# Supplementary Note: Sequential Replacements in a Nanobody Against a Bacterial OB-Fold Protein

The target is a bacterial OB-fold domain-containing protein from Comamonadaceae; the sequence shown may be one domain of it.

Target sequence: MLAGGTAFANPAHAPAAAAAPGGYAGPSSVPVSTVRQLLDSGRDDQQVRLQGRIVSHDGGKHYTFADDSGRIPVEIKARHFPPGRTVGAEQRVELHGEFEKGRHKTEVEVERLVVLN

Starting nanobody, the first reference: QVQLQESGGGLVQPGGSLRLSCAASGSIGSDYKIGWYRQTPGNQRELVATILSNGAIKYADSLKGRFTISRENAENTVYLQMNSLKPEDTAIYYCKYREITSDDGIIRYWGQGTQVTVSS

All structures and effects described here are computed by models, and none has been tested by experiment. Residues are numbered sequentially along each chain, not by an antibody scheme.

## Step 1: I100T/D104Y/I106E

If we introduce I100T/D104Y/I106E, all in CDR3 of the binder, what we will see is much looser predicted binding, so the reference stays as it is. In the reference, Ile100 packs against target Gly102 and Arg103, Asp104 hydrogen-bonds to the backbone of target Arg103, His104 and Lys105, and Ile106 packs against target Glu100 and Gly102. The model finds no reliable placement for the variant, so its new contacts cannot be read. One plausible contribution is charge: I106E puts an acid next to a target glutamate. The three replacements are not separated.

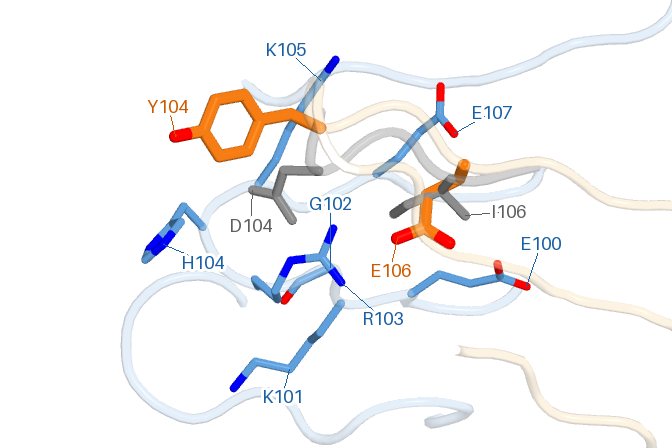
Close-up of D104Y/I106E laid onto the earlier design's pose, with old side chains gray, new ones orange and target residues blue, including Glu100, Arg103, His104 and Lys105. Throughout, dashed lines are the polar contacts of just the one model drawn; the discussion ignores those that don't recur across predictions.

## Step 2: K33R/R108K

K33R/R108K in the binder is expected to lower affinity for the target by a large margin, and the reference is kept. Lys33 in CDR1 forms salt bridges with target Asp44 and Asp45. Arg108 in CDR3 does the same with target Glu75, Glu100, Glu107 and Glu109, and also packs on Glu100 and Glu109. Both replacements preserve the positive charge, so charge alone does not account for the predicted loss. The variant has no dependable modelled pose, and the contacts offer no further explanation.

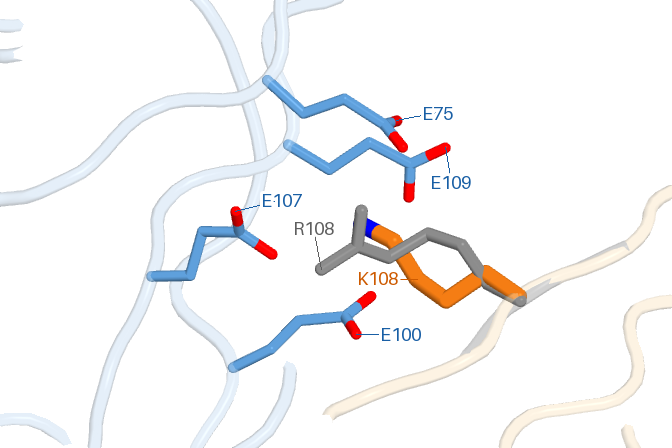
Close-up of R108K laid onto the earlier design's pose, with target residues Glu75, Glu100, Glu107 and Glu109.

## Step 3: D31Q/I106R

Applied to the reference, D31Q/I106R is predicted to disfavor binding, and the reference does not change. Asp31 in CDR1 has a salt bridge with target Arg103; Gln31 keeps only a hydrogen bond to it. At position 106 in CDR3, isoleucine's packing on target Glu100 and Gly102 gives way to an arginine that forms a salt bridge with target Glu107 and packs on it and His62, but lies close to the like-charged Lys105. The pose shifts, and binder Ile100 loses its packing on Gly102 and Arg103. The new salt bridge probably does not repay these losses, though the two replacements are tested only together.

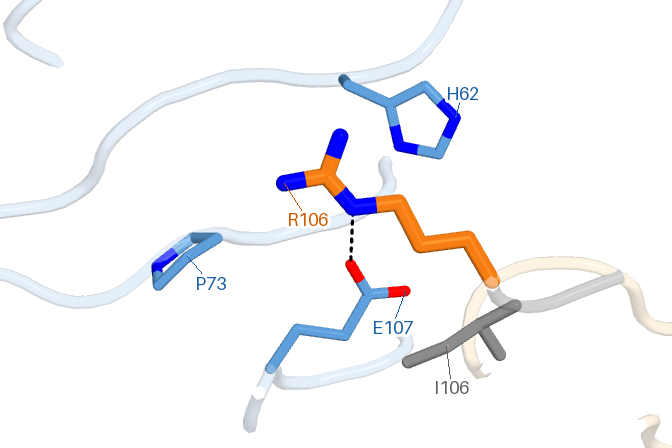
Close-up of I106R, with the old binder laid onto the new pose and target residues His62, Pro73 and Glu107.

## Step 4: L52Y/S53Y

If we introduce L52Y/S53Y, what we will see is tighter predicted binding, and this variant becomes the reference. Both positions are in CDR2, and neither original side chain has a steady contact with the target. Tyr52 now grazes target Asp44 and Asp45, while Tyr53 still has no lasting contact. The pose also shifts, and framework Arg45 of the binder begins to pack on target Glu111. These changes are modest, and they do not fully explain the predicted gain or show which tyrosine matters.

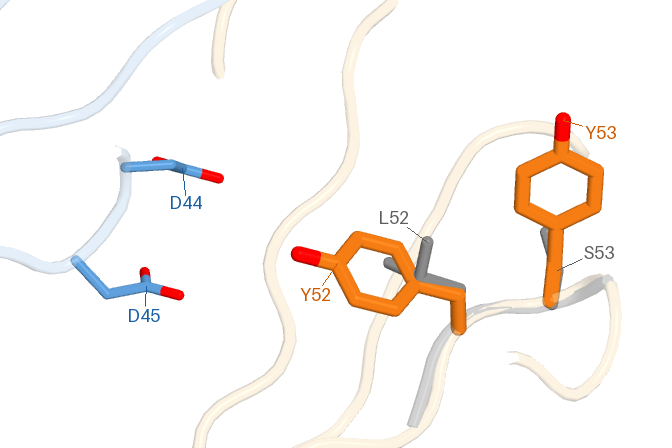
Close-up of L52Y/S53Y, with the old binder laid onto the new pose and target residues Asp44 and Asp45.

## Step 5: K58R/I106M/R108Y

K58R/I106M/R108Y in the binder is expected to raise affinity for the target, and the variant is carried forward as the reference. In CDR3, Arg108 gives up its salt bridges with target Glu75, Glu100, Glu107 and Glu109. Tyr108 instead packs on all four and hydrogen-bonds to Glu107. Met106 packs on target Glu100 and Glu107, where isoleucine packed on Glu100 and Gly102. In CDR2, Arg58 keeps the hydrogen bond to the backbone of target Asp44 but loses lysine's salt bridge with Asp45 and lies near the like-charged Arg43. Elsewhere, binder Lys33 gains a salt bridge with target Glu100. The broader packing of the tyrosine may help offset the lost charge pairs, but the three replacements arrive together.

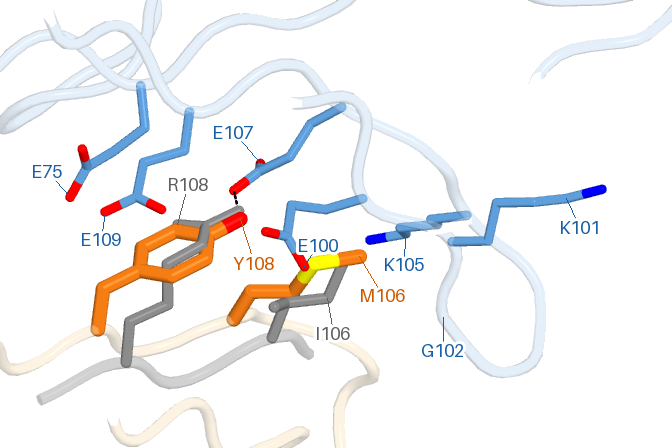
Close-up of I106M/R108Y, with target residues including Glu75, Glu100, Glu107 and Glu109.

## Step 6: I100L/Y108K

Applied to the reference, I100L/Y108K is predicted to disfavor binding, and the reference is retained. Both positions are in CDR3. Lys108 recovers salt bridges with target Glu75, Glu100, Glu107 and Glu109, but it packs on only Glu100 and Glu109 and lacks tyrosine's hydrogen bond to Glu107. Leu100 merely brushes target Arg103, whereas Ile100 packs on both Gly102 and Arg103. The pose shifts, and binder Lys33 loses its salt bridge with Glu100. Reduced packing is a reasonable partial explanation, with no way to divide it between the two positions.

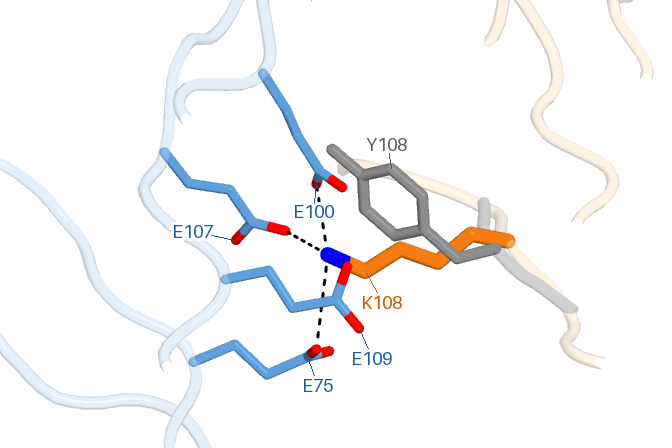
Close-up of Y108K, with the old binder laid onto the new pose and target residues Glu75, Glu100, Glu107 and Glu109.

## Step 7: S30G/I34M

If we introduce S30G/I34M, what we will see is tighter predicted binding, and the variant becomes the reference. Both positions are in CDR1, and neither has a steady target contact before or after the change. Framework Gln39 of the binder gains a hydrogen bond to target Glu111, while Asp104 loses one to His104. Any benefit from the replaced residues must therefore be indirect, and the contacts do not establish its cause.

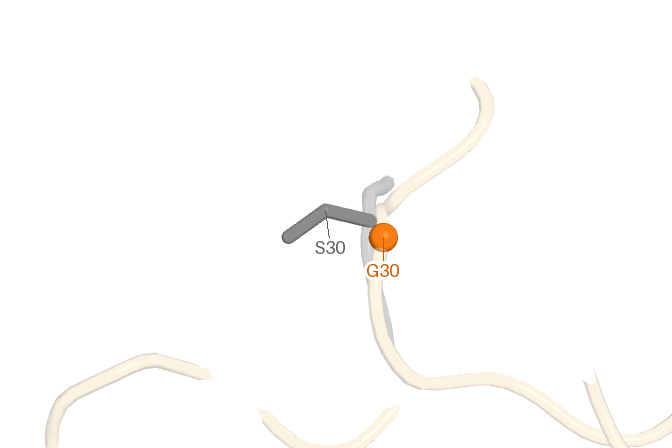
Close-up of S30G, with no target residue close enough to be drawn.

## Step 8: Y52G/I100L

Y52G/I100L in the binder is expected to lower affinity for the target strongly, and the reference remains in place. In the reference, Tyr52 in CDR2 hydrogen-bonds to target Asp44; Gly52, with no side chain, has no steady contact. Leu100 in CDR3 still packs on target Gly102 and Arg103, as isoleucine does. The pose shifts, and framework contacts from binder Tyr37, Gln39 and Gln44 to target Asp45, Glu111 and Val30 disappear. The missing tyrosine is the clearer local loss, although I100L cannot be excluded as a contributor.

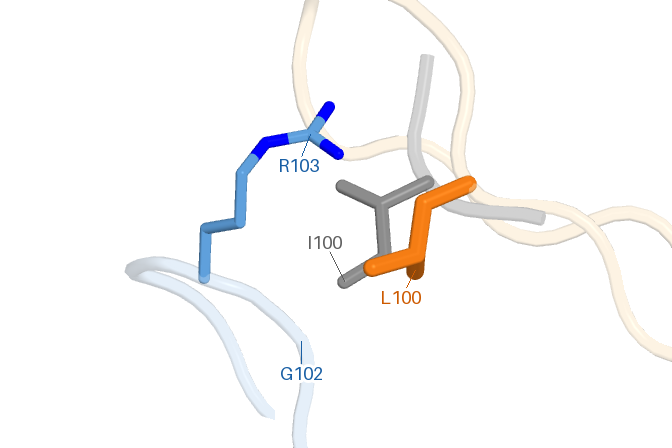
Close-up of I100L, with target residues Gly102 and Arg103.

## Step 9: D31N/D104G

Applied to the reference, D31N/D104G is predicted to disfavor binding, and the reference is unchanged. Asp31 in CDR1 and Asp104 in CDR3 each form a salt bridge with target Arg103. Asn31 has no steady contact, and Gly104 only touches Lys105, where aspartate packs on both His104 and Lys105. Removing two negative charges beside a basic stretch of the target is a likely reason for the predicted loss, but the pair does not reveal either position's share.

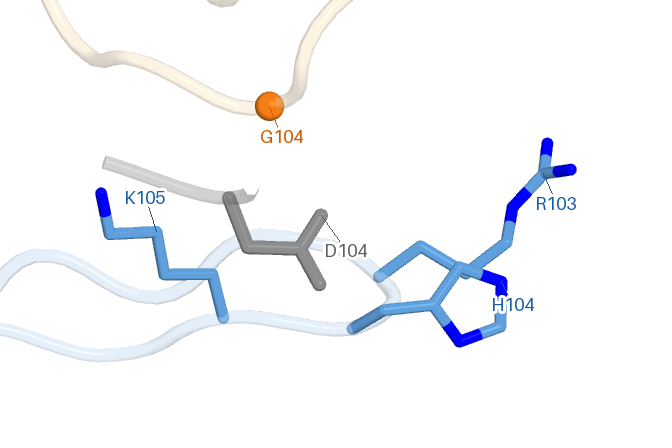
Close-up of D104G, with target residues Arg103, His104 and Lys105.

## Step 10: D104E/Y108M

If we introduce D104E/Y108M, what we will see is much looser predicted binding, and the reference holds. Both positions are in CDR3. Glu104 keeps the negative charge and the packing on target His104 and Lys105, but not the salt bridge with Arg103. Met108 packs on target Glu100 and Glu109 only, losing contact with Glu75 and Glu107 along with the hydrogen bond to Glu107. Methionine cannot supply the polar group that tyrosine offers here, which may contribute to the combined effect.

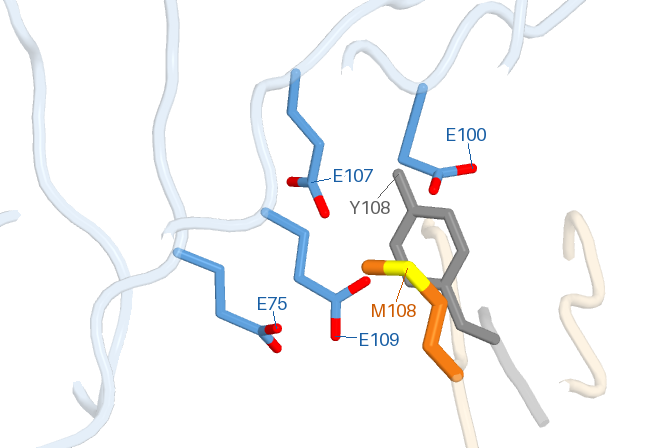
Close-up of Y108M, with target residues Glu75, Glu100, Glu107 and Glu109.

## Step 11: Y52L/M106I/Y108R

Y52L/M106I/Y108R in the binder is expected to lower affinity for the target by a large margin, and the reference is kept. Leu52 in CDR2 has no steady contact in place of tyrosine's hydrogen bond to target Asp44. In CDR3, Ile106 packs on target Glu100 but no longer on Glu107. Arg108 regains salt bridges with Glu75, Glu100, Glu107 and Glu109, at the cost of some packing and the hydrogen bond to Glu107. The pose shifts, and binder Lys33 loses its salt bridge with Glu100. The restored charge pairs evidently do not compensate in the model, but the three changes remain entangled.

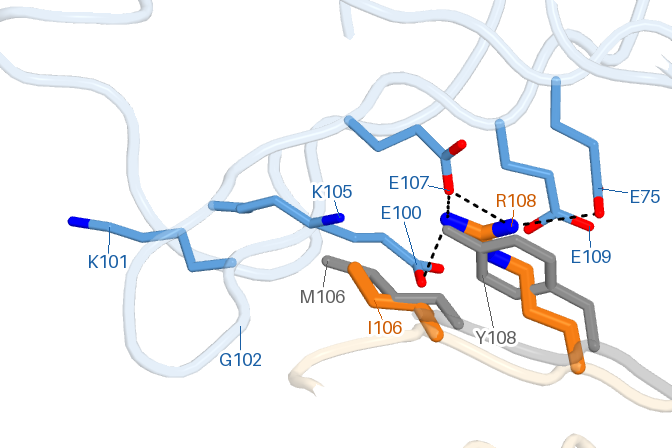
Close-up of M106I/Y108R, with target residues including Glu75, Glu100, Glu107 and Glu109.

## Step 12: Y52F/D104M

Applied to the reference, Y52F/D104M is predicted to disfavor binding strongly, and the reference stands. Phe52 in CDR2 retains the aromatic ring but lacks the hydroxyl, and it only skims target Asp44 where tyrosine hydrogen-bonds. Met104 in CDR3 packs on target His104 but has no charge to pair with Arg103. The loss of polar contacts at both sites fits the predicted outcome, without ranking the two.

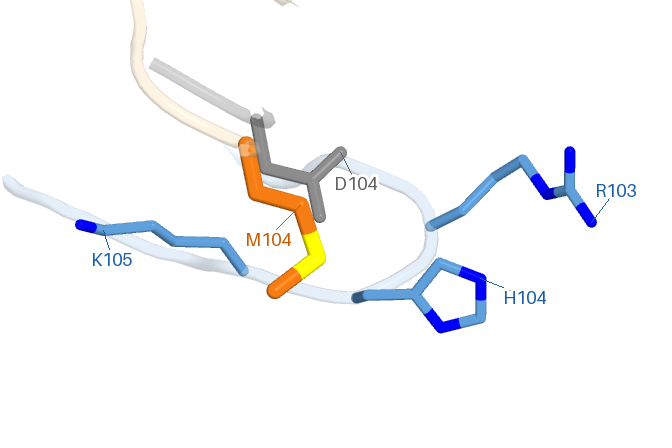
Close-up of D104M, with target residues Arg103, His104 and Lys105.

## Step 13: Y52G/D104E

If we introduce Y52G/D104E, what we will see is much looser predicted binding, and the reference is not replaced. Gly52 in CDR2 drops the hydrogen bond to target Asp44. Glu104 in CDR3 hydrogen-bonds to the backbone of target His104 and packs on that residue, but it loses aspartate's salt bridge with Arg103 and packing on Lys105. The longer acid may fit this site less well, despite carrying the same charge. Both replacements could contribute.

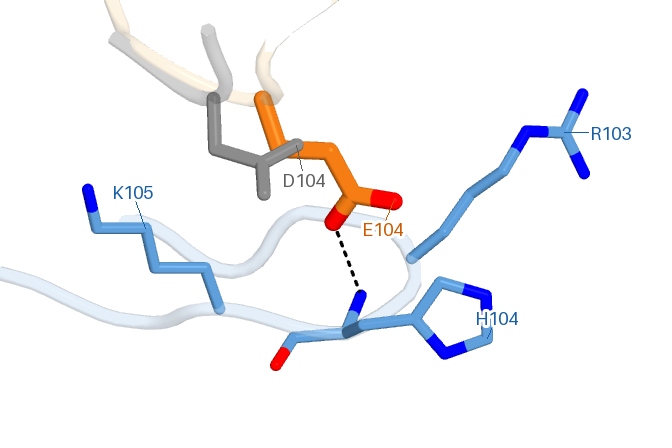
Close-up of D104E, with target residues Arg103, His104 and Lys105.

## Step 14: R58K/R98T/D104H

R58K/R98T/D104H in the binder is expected to lower affinity for the target strongly, and the reference is retained. Arg58 in CDR2 hydrogen-bonds to the backbone of target Asp44. In CDR3, Arg98 forms salt bridges with target Asp44 and Glu100, and Asp104 forms one with Arg103. The variant yields no trustworthy modelled pose. R98T and D104H each remove a charge that is paired in the reference, a plausible but unseparated source of the predicted loss.

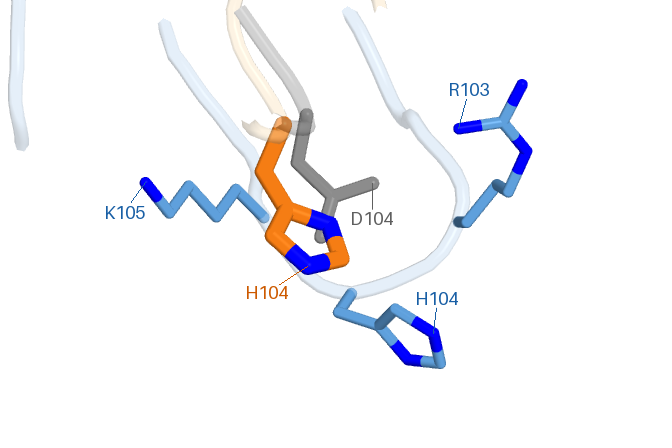
Close-up of D104H laid onto the earlier design's pose, with target residues Arg103, His104 and Lys105.

## Step 15: R98N/I100W

Applied to the reference, R98N/I100W is predicted to disfavor binding strongly, and the reference does not move. Both positions are in CDR3. Asn98 has no steady contact, whereas Arg98 forms salt bridges with target Asp44 and Glu100 and hydrogen-bonds to the backbone of Lys101. Trp100 leaves Gly102 and Arg103 for a different site, packing on target Val55, Ser56, Thr64 and Arg71 and hydrogen-bonding to Ser56. The binder adopts a different pose altogether, perhaps because the bulky tryptophan does not suit isoleucine's place.

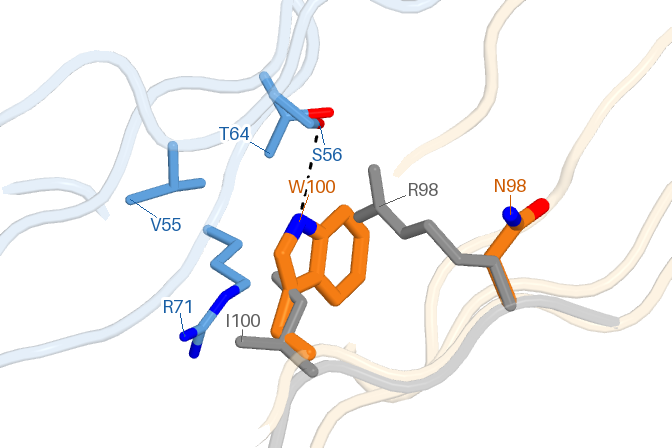
Close-up of R98N/I100W, with the old binder laid onto the new pose and target residues Val55, Ser56, Thr64 and Arg71.

## Step 16: Y52L/Y108E

If we introduce Y52L/Y108E, what we will see is much looser predicted binding, and the reference is preserved. Tyr52 in CDR2 hydrogen-bonds to target Asp44, which leucine's side chain cannot do. Tyr108 in CDR3 packs among target Glu75, Glu100, Glu107 and Glu109, so Glu108 would add a negative charge to an already acidic site. That repulsion is a likely contributor, but the model gives no reliable pose from which to confirm it.

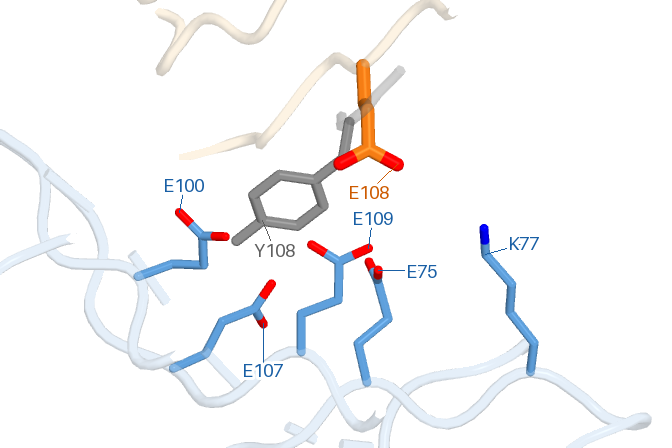
Close-up of Y108E, with target residues including Glu75, Glu100, Glu107 and Glu109.

## Step 17: Y52P/R98N/Y108H

Y52P/R98N/Y108H in the binder is expected to lower affinity for the target by a large margin, and the reference is again kept. The changes affect Tyr52's hydrogen bond to target Asp44, Arg98's salt bridges with Asp44 and Glu100, and Tyr108's packing and hydrogen bonding along the glutamates. Proline and asparagine cannot reproduce the first two interactions. No confident placement emerges, so the contribution of histidine is unclear.

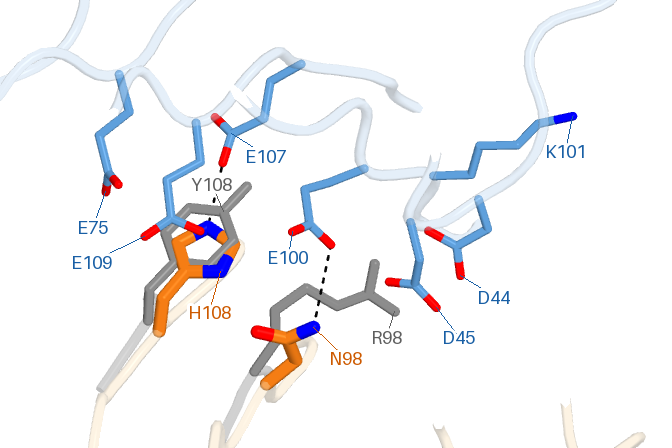
Close-up of R98N/Y108H, with target residues including Asp44, Glu75, Glu100, Glu107 and Glu109.

## Final design

The best design overall is the variant from step 7, which combines S30G, I34M, L52Y, S53Y, K58R, I106M and R108Y. It is predicted to bind far better than the starting nanobody.

Final sequence: QVQLQESGGGLVQPGGSLRLSCAASGSIGGDYKMGWYRQTPGNQRELVATIYYNGAIRYADSLKGRFTISRENAENTVYLQMNSLKPEDTAIYYCKYREITSDDGMIYYWGQGTQVTVSS

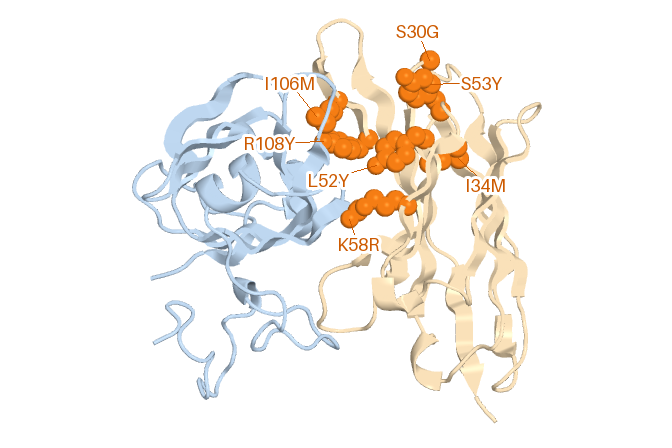
The whole final complex, with the target pale blue, the binder pale orange and the side chains that differ from the start shown as orange spheres.

## What this target wants from a binder

The predictions favor a binder that matches two contrasting patches. The first is acidic, built from target Asp44, Asp45, Glu75, Glu98, Glu100, Glu107, Glu109 and Glu111. Basic side chains suit much of it: binder Lys33, Arg45, Lys96 and Arg98 all form salt bridges there in the final model. Replacing Arg98 with threonine or asparagine accompanies large predicted losses, always alongside other changes.

Positive charge is not the best answer everywhere on this patch. At position 108, the predictions favor tyrosine, which combines packing with a hydrogen bond. Variants that replace it with lysine, arginine, methionine, glutamate or histidine all fare worse. At position 52, tyrosine's hydrogen bond to Asp44 appears valuable; glycine, leucine, phenylalanine and proline all occur in variants with large predicted losses.

The second patch is basic, formed by target Arg103, His104 and Lys105. It favors aspartate at binder positions 31 and 104. At 104, even glutamate appears only in weaker predicted designs, so both charge and length may matter. Nearby, position 100 favors isoleucine: threonine, leucine and tryptophan each appear in losing combinations. Position 106 favors an uncharged, hydrophobic side chain, with methionine in the final design and glutamate and arginine in weaker ones.

The main things to avoid are acids facing the glutamates, loss of the aspartates near Arg103, and bulk at position 100. These lessons remain provisional because every step changes at least two residues. The predicted benefits associated with positions 30, 34 and 53 are the least explained, since none of these side chains has a steady contact with the target.